# Mutating a minibinder against a Burkholderia DUF6566 protein

The target is a DUF6566 domain-containing protein from Burkholderia.

Target sequence: MHKRIECHRDVFDGYEIIVESVQPAPGSTWMANVRVRKDGIESPRRYDFATEYETSDEATRAGIEIGRALVQSLRNAQRGID

Starting minibinder: MRRDFIQKVLRAFYSFARQAAEDGDEIDLEGLRNLAERYIREAEAAGDEELVRELRDFLREFHN

Here is the predicted structure of the unmutated complex.
Amino acid sequence: MHKRIECHRDVFDGYEIIVESVQPAPGSTWMANVRVRKDGIESPRRYDFATEYETSDEATRAGIEIGRALVQSLRNAQRGID
Amino acid sequence: MRRDFIQKVLRAFYSFARQAAEDGDEIDLEGLRNLAERYIREAEAAGDEELVRELRDFLREFHN
Repeated sequence: MHKRIECHRDVFDGYEIIVESVQPAPGSTWMANVRVRKDGIESPRRYDFATEYETSDEATRAGIEIGRALVQSLRNAQRGID
Repeated sequence: MRRDFIQKVLRAFYSFARQAAEDGDEIDLEGLRNLAERYIREAEAAGDEELVRELRDFLREFHN
């Protein structure tokens, strides 16, 4: 088993942000996959971002930044759904 | 590293949002705008004038 996955959770504005930092092979760069969940229900669309980061920590920070921006956009969409 | 990180994050988000809109799943860009504006303030504090200019150009395209 050569692939590494590190999972991190953040809570922002009532949403749970789930970041998976993935190193596909030993010595490779990291990718960040981001999902947003509210009340235990994930959004209908997963937000997977494939970007090359040098470390797991960098991928995690990027995923959290992206996730928090997504939450703000999702809240606006929810307010617009009437 | 800071500069590279910021550009990767903003480009990834914007590219995804553009693709989602093309698929009929439009995403409000308020979160992206707020993130970019925060990065502009950080770049100004760091004295990185090239990054500030690049981020302003990014926001200009976003607001048009």

All structures and outcomes here are computed rather than measured, with binding predicted from the score a model gives each interface.

## 1. F16→A

Predicted binding is essentially unchanged by F16→A, so the starting sequence remains the working design. In the binder's first helix, F16 lays its ring against target residues R45, Y47 and F49. Alanine reaches only F49. Losing so much side chain at no clear cost suggests that the ring contributes little in this setting.

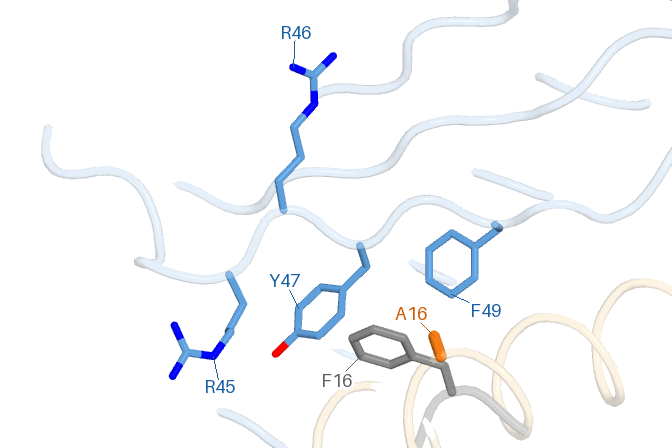
F16→A beside target R45, R46, Y47 and F49, with the old side chain in gray, the new one in orange and target residues in blue. Only one of the repeated predictions is pictured each time, with dashes for its possible hydrogen bonds; the text goes by what most predictions agree on, which may be fewer bonds.

## 2. D25→N

The D25→N variant scores about level with the working design and is not kept. D25, in a binder loop, only grazes target R45, and the neutral asparagine finds no lasting partner. Binder V9 and F16 also lose their packing against target I66 and R45, respectively. The charge at position 25 appears to matter little in this pose.

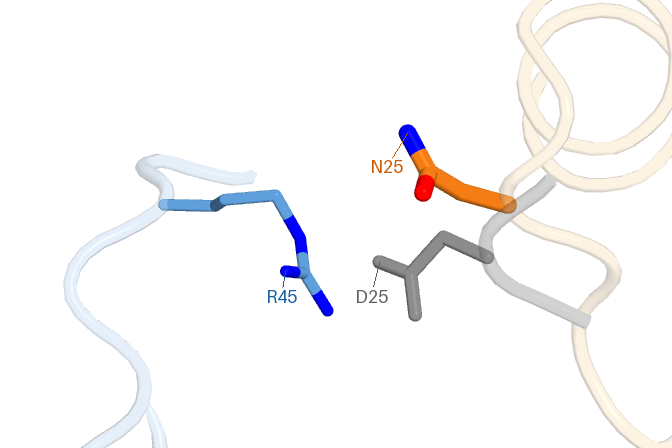
D25→N, shown with target R45.

## 3. R2→D

With R2→D, predicted binding is stronger, and this variant becomes the working design. R2, in the loop at the binder's N-terminus, has no consistent contact with the target, whereas aspartate brushes target R61. Nearby, binder K8 gains a salt bridge to target E58, although binder D4 comes close to that same acid and binder V9 slips off target I66.

Replacing a positive charge with a negative one near an arginine plausibly helps, as may the new salt bridge.

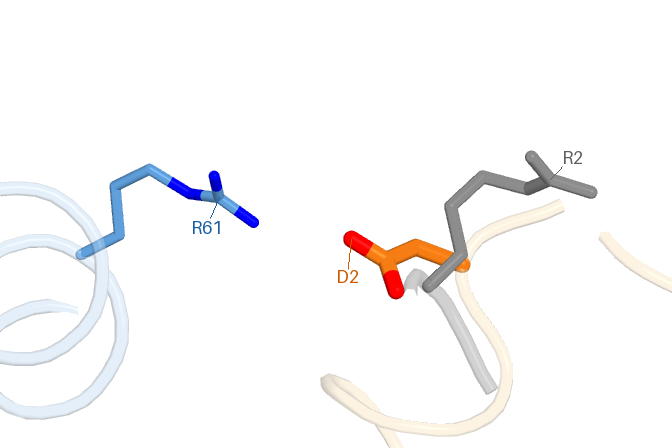
R2→D, shown with target R61.

## 4. D28→L

D28→L is inferior by the score and is set aside. D28, near the start of the binder's second helix, rests against target S73, with a backbone hydrogen bond to that serine and a hydrogen bond to target N76. Leucine lies against target R46 and L70 instead, and the binder shifts.

New contacts form, including a salt bridge from binder R11 to target E52, but binder F5, K8 and F13 each give up some packing. The hydrophobic contacts apparently do not repay the loss of the polar ones.

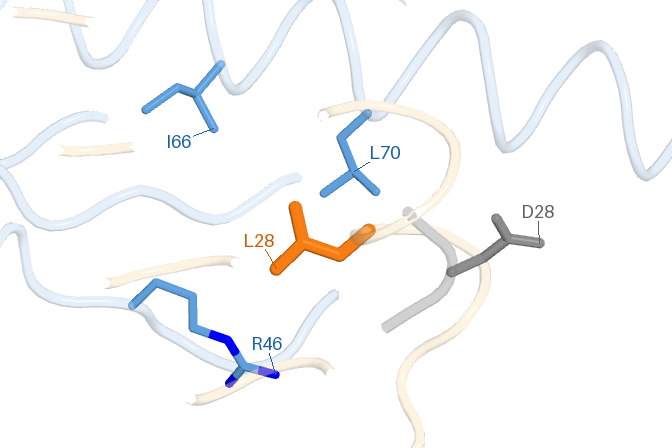
D28→L near target R46, I66 and L70, with the old binder laid onto the new pose.

## 5. F16→I

The score hardly moves for F16→I, and the working design keeps its phenylalanine. The branched isoleucine still meets target Y47 and F49 but no longer reaches target R45. Together with the alanine result, this suggests that position 16 does not need an aromatic ring, even though it faces aromatic residues.

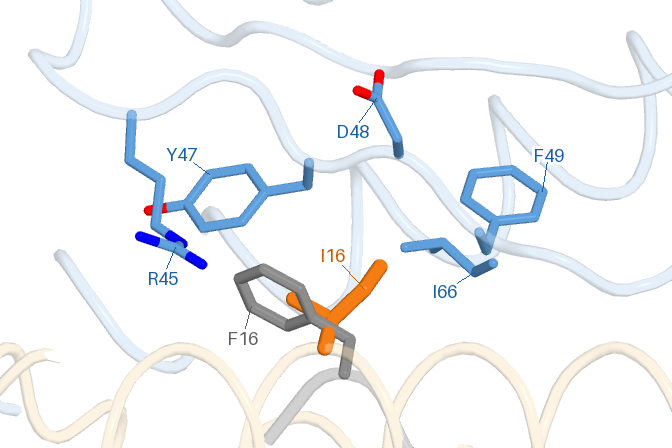
F16→I among target R45, Y47, D48, F49 and I66.

## 6. K8→N

K8→N gives weaker predicted binding, so lysine stays. From the first helix, K8 runs along target T51 and Y53 and pairs its amino group with target E58. Asparagine is shorter and uncharged, and retains only a glancing contact with Y53. Binder F5 also parts from target E58, and binder F13 from target I66. Lysine's combination of reach and charge probably suits this spot.

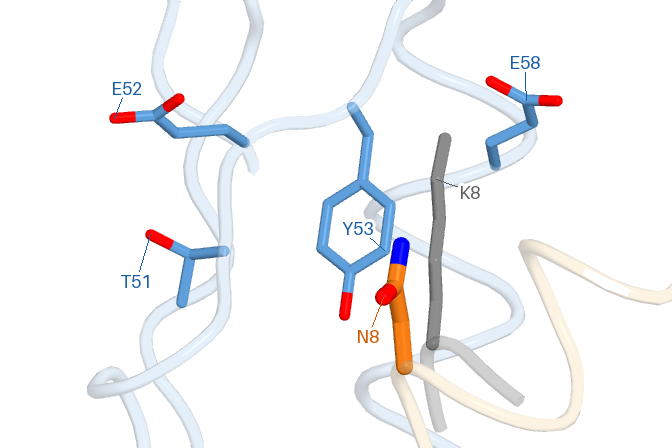
K8→N beside target T51, E52, Y53 and E58.

## 7. F5→E

Predicted binding is far weaker with F5→E, and the mutation is dropped. F5, early in the first helix, spreads its ring over target E58, R61, A62 and E65. With glutamate there, the model cannot place the binder reliably, so there are no new contacts to interpret. Loss of the ring's packing may unsettle this particular design, but the result does not establish a general rule about size or charge at position 5.

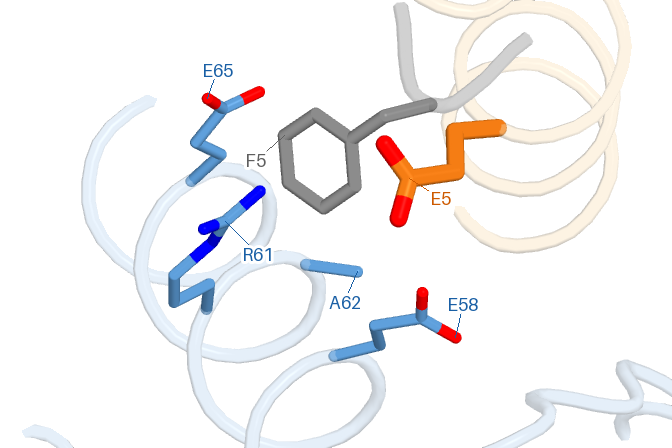
F5→E, shown with target E58, R61, A62 and E65.

## 8. K8→R + N34→E

The K8→R + N34→E variant is inferior to the working design by the score and is not carried forward. Arginine preserves the packing against target T51 and Y53, but a hydrogen bond to the backbone of target E52 replaces the salt bridge to target E58. In the binder's second helix, N34 hydrogen-bonds to target Q72, while glutamate merely skims target Q72 and N76.

Each mutation removes a polar interaction, and this comparison cannot divide the cost between them.

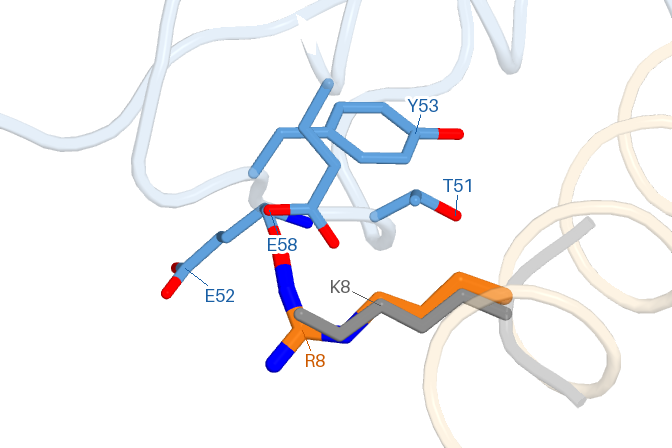
K8→R beside target T51, E52, Y53 and E58.

## 9. F13→M

F13→M is superior by the score and joins R2→D in the working design. F13, midway along the first helix, sits against I66, A69 and L70 on the target's helix. Methionine makes only light contact with I66. Meanwhile, binder L35 settles against target E65, and binder F16 leaves target R45.

The direct contacts do not explain the gain. One possibility is that a flexible hydrophobic chain lets the helices fit together more easily than a rigid ring does.

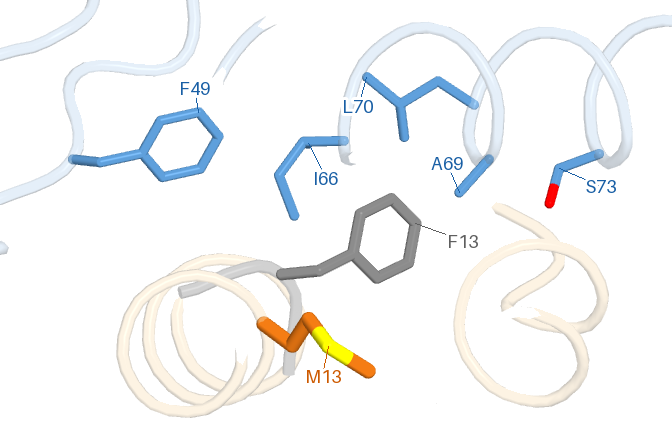
F13→M among target F49, I66, A69, L70 and S73.

## 10. K8→H + D28→P

Combining K8→H + D28→P makes predicted binding weaker, and neither mutation is kept. Histidine trades lysine's packing and its salt bridge to target E58 for a backbone hydrogen bond with target Y53. Proline gives up the contacts that D28 makes with target S73 and only grazes target Y47 and L70, while binder I27 takes over the hydrogen bond to S73.

Histidine is mostly uncharged at neutral pH, and proline constrains the backbone. Either property could contribute to the decline.

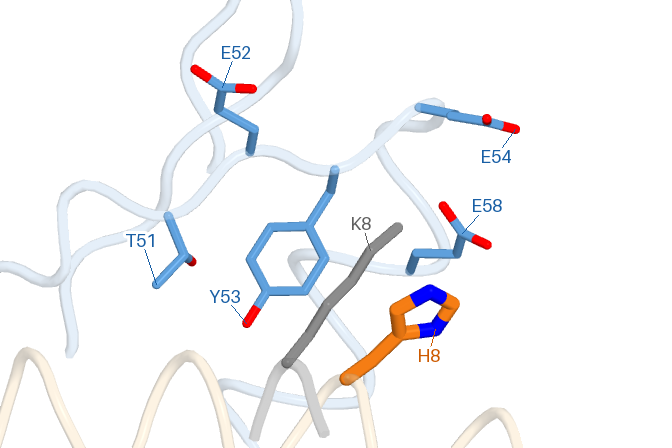
K8→H, shown with target T51, E52, Y53, E54 and E58.

## 11. K8→R

On its own, K8→R is inferior by the score, leaving the working design as it is. Arginine retains lysine's contacts with target T51, Y53 and E58, salt bridge included. It adds a salt bridge to target E54 and a hydrogen bond to the backbone of target E52.

Nothing in these contacts accounts for the loss, though the bulkier guanidinium group may be costlier to accommodate. Positive charge alone seems insufficient at position 8, and a richer network of contacts need not score better.

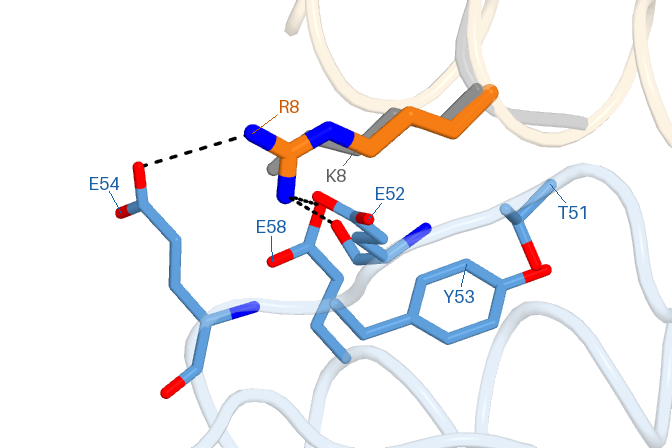
K8→R among target T51, E52, Y53, E54 and E58.

## 12. D23→E + G31→I

For D23→E + G31→I, predicted binding is much weaker, and the pair is discarded. D23, at the end of the first helix, has no stable partner in the working design. G31, in the second helix, comes close enough for a backbone hydrogen bond with target S73. The variant yields no dependable bound arrangement.

A branched side chain could well obstruct the close approach that glycine allows. That is only an inference, since neither mutation is tested alone.

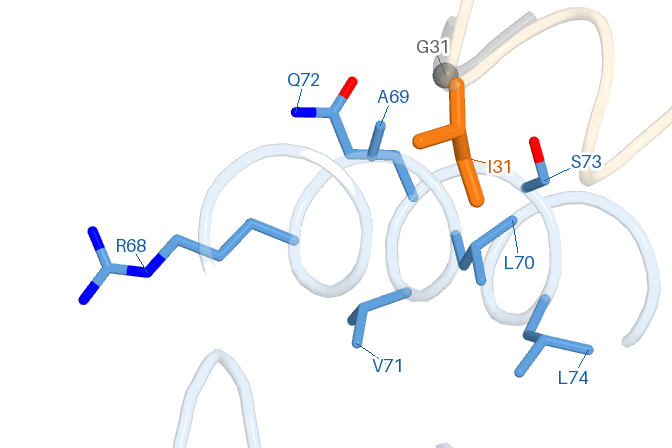
G31→I with target R68 through L74, the variant laid onto the earlier design's pose.

## 13. F5→Y + G31→A

By the score, F5→Y + G31→A is inferior, and the working design stands. Tyrosine keeps the ring's packing against target R61, A62 and E65, though not E58, and adds hydrogen bonds to E65 and to the backbone of R61 and A62. Alanine touches target A69 and L70 but lacks glycine's hydrogen bond to target S73.

The binder changes position, and its K8, V9 and F16 lose contact with target T51, A62 and L70, respectively. The added hydroxyl, the added methyl or both may be responsible.

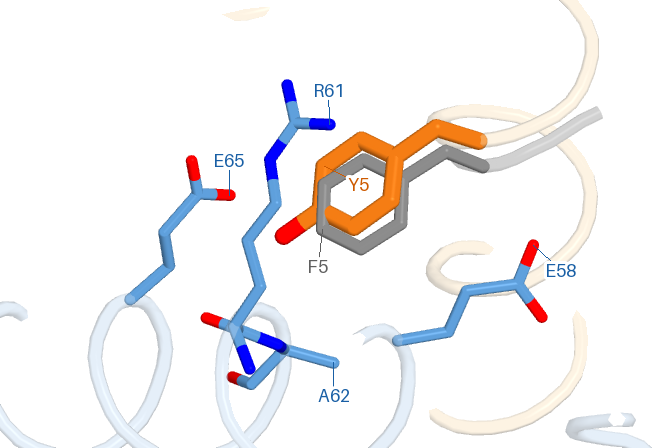
F5→Y beside target E58, R61, A62 and E65.

## 14. Y39→K

Y39→K makes predicted binding far weaker and is rejected. Y39, in the second helix, hydrogen-bonds to target E65. Lysine could in principle pair with that glutamate, yet it makes no persistent contact with the target. Along the same binder helix, D28, E30 and N34 lose their hydrogen bonds to target S73, N76 and Q72, respectively.

The rigid tyrosine ring probably holds its hydroxyl where E65 can use it, helping to seat the helix in a way that a flexible amine does not.

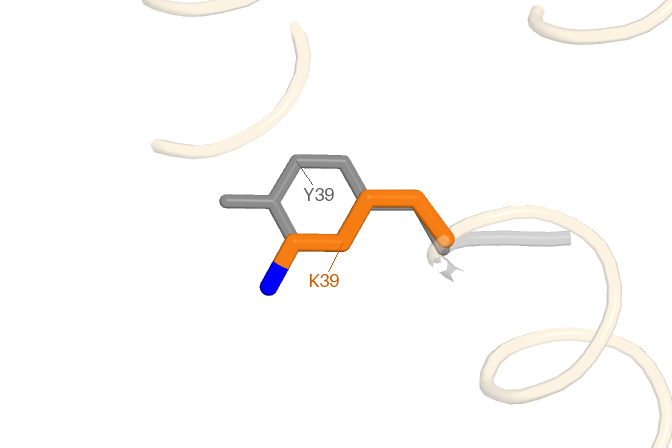
Y39→K, with the old binder laid onto the new pose and no target residue near enough to be drawn.

## 15. A12→G

A12→G leaves predicted binding about the same, so alanine is retained. A12, in the first helix, touches target F49 and shares a backbone hydrogen bond with target T51. Glycine has only faint contacts with target T51, Y53 and I66. Binder K8 gains a backbone hydrogen bond with target Y53, and binder M13 closes on target I66, which may offset the missing methyl group.

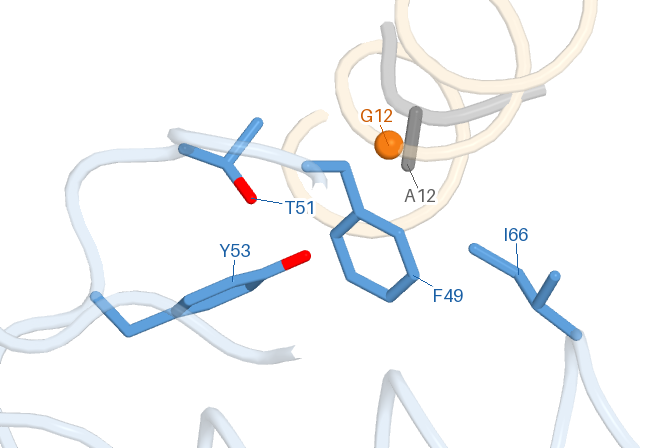
A12→G among target F49, T51, Y53 and I66.

## 16. K8→N + L35→F

The pair K8→N + L35→F is far inferior by the score and is not adopted. In the working design, K8 bridges to target E58, while L35, in the second helix, lies against target E65 and A69. The model finds no trustworthy placement for the variant.

K8→N alone already weakens predicted binding in an earlier design. A phenylalanine ring may add crowding against the target's helix, but its share of the loss is unknown.

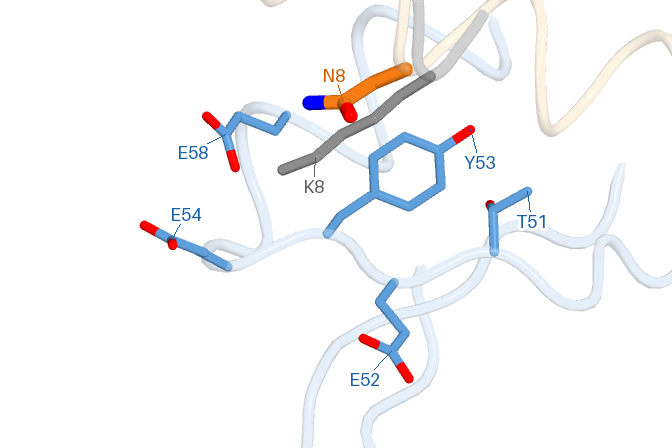
K8→N, shown with target T51, E52, Y53, E54 and E58.

## 17. F5→D + F16→V

Predicted binding is stronger with F5→D + F16→V, and both mutations enter the working design. Aspartate gives up the ring's broad contact with the target's helix and only brushes target R61. Valine stays against target Y47 and exchanges target L70 for I66.

The binder settles into a different pose. Its M1 now meets target E65, its M13 rests against target I66, and its S15 hydrogen-bonds to the backbone of target D48. Binder K8, D28 and E30 lose contacts with target T51, S73 and N76, respectively.

Given the result of F5→E, an acid at position 5 is surprising. Smaller side chains may permit the new fit, but the surrounding sequence also differs from that earlier variant, and neither mutation can be credited separately.

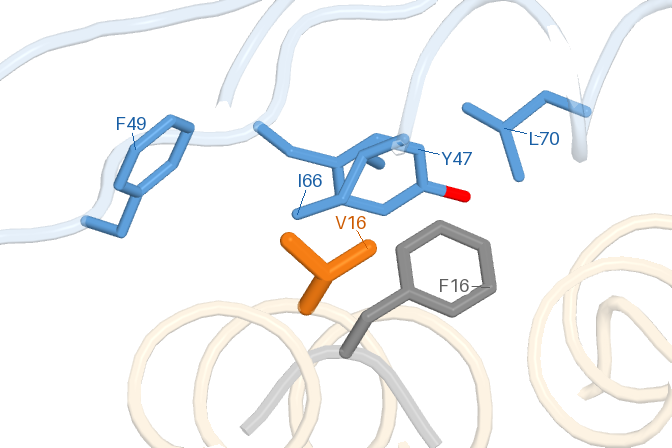
F16→V beside target Y47, F49, I66 and L70.

## The final design

The best design overall carries R2→D + F5→D + F13→M + F16→V. Its predicted binding is far stronger than that of the starting sequence, and its interface is modelled with confidence.

Final sequence: MDRDDIQKVLRAMYSVARQAAEDGDEIDLEGLRNLAERYIREAEAAGDEELVRELRDFLREFHN

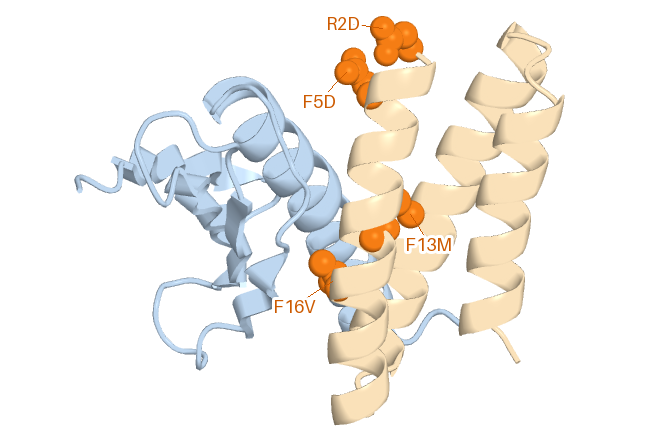
The whole final complex, with the target in pale blue, the binder in pale orange and the side chains that differ from the start as orange spheres.

## What this target wants from a binder

The predictions favor a hydrophobic center built from small or medium side chains. Binder V9, M13, V16 and L35 cover A62, I66 and A69 on the target's helix, while binder A12, V16 and A20 meet Y47 and F49 on its strand. Methionine is preferred to phenylalanine at binder position 13, and position 16 needs no ring.

Around that center, they favor specific polar partners. The best supported are lysine at binder position 8, paired with target E58, and tyrosine at position 39, hydrogen-bonded to target E65. Aspartate is preferred to leucine at position 28, and in the final pose it engages target R45 and Y47. Binder R38 also bridges to target E65, though no variant tests it. At binder position 2, aspartate is preferred to arginine.

The predictions argue against replacing binder K8, even with arginine, and against lysine at position 39. They also suggest caution in enlarging binder G31 or L35, although that evidence comes only from paired mutations. Position 5 has no simple rule: glutamate alone scores very poorly, while aspartate is favored together with V16 in a design carrying M13, so a mutation there is best judged along with the rest of the helix.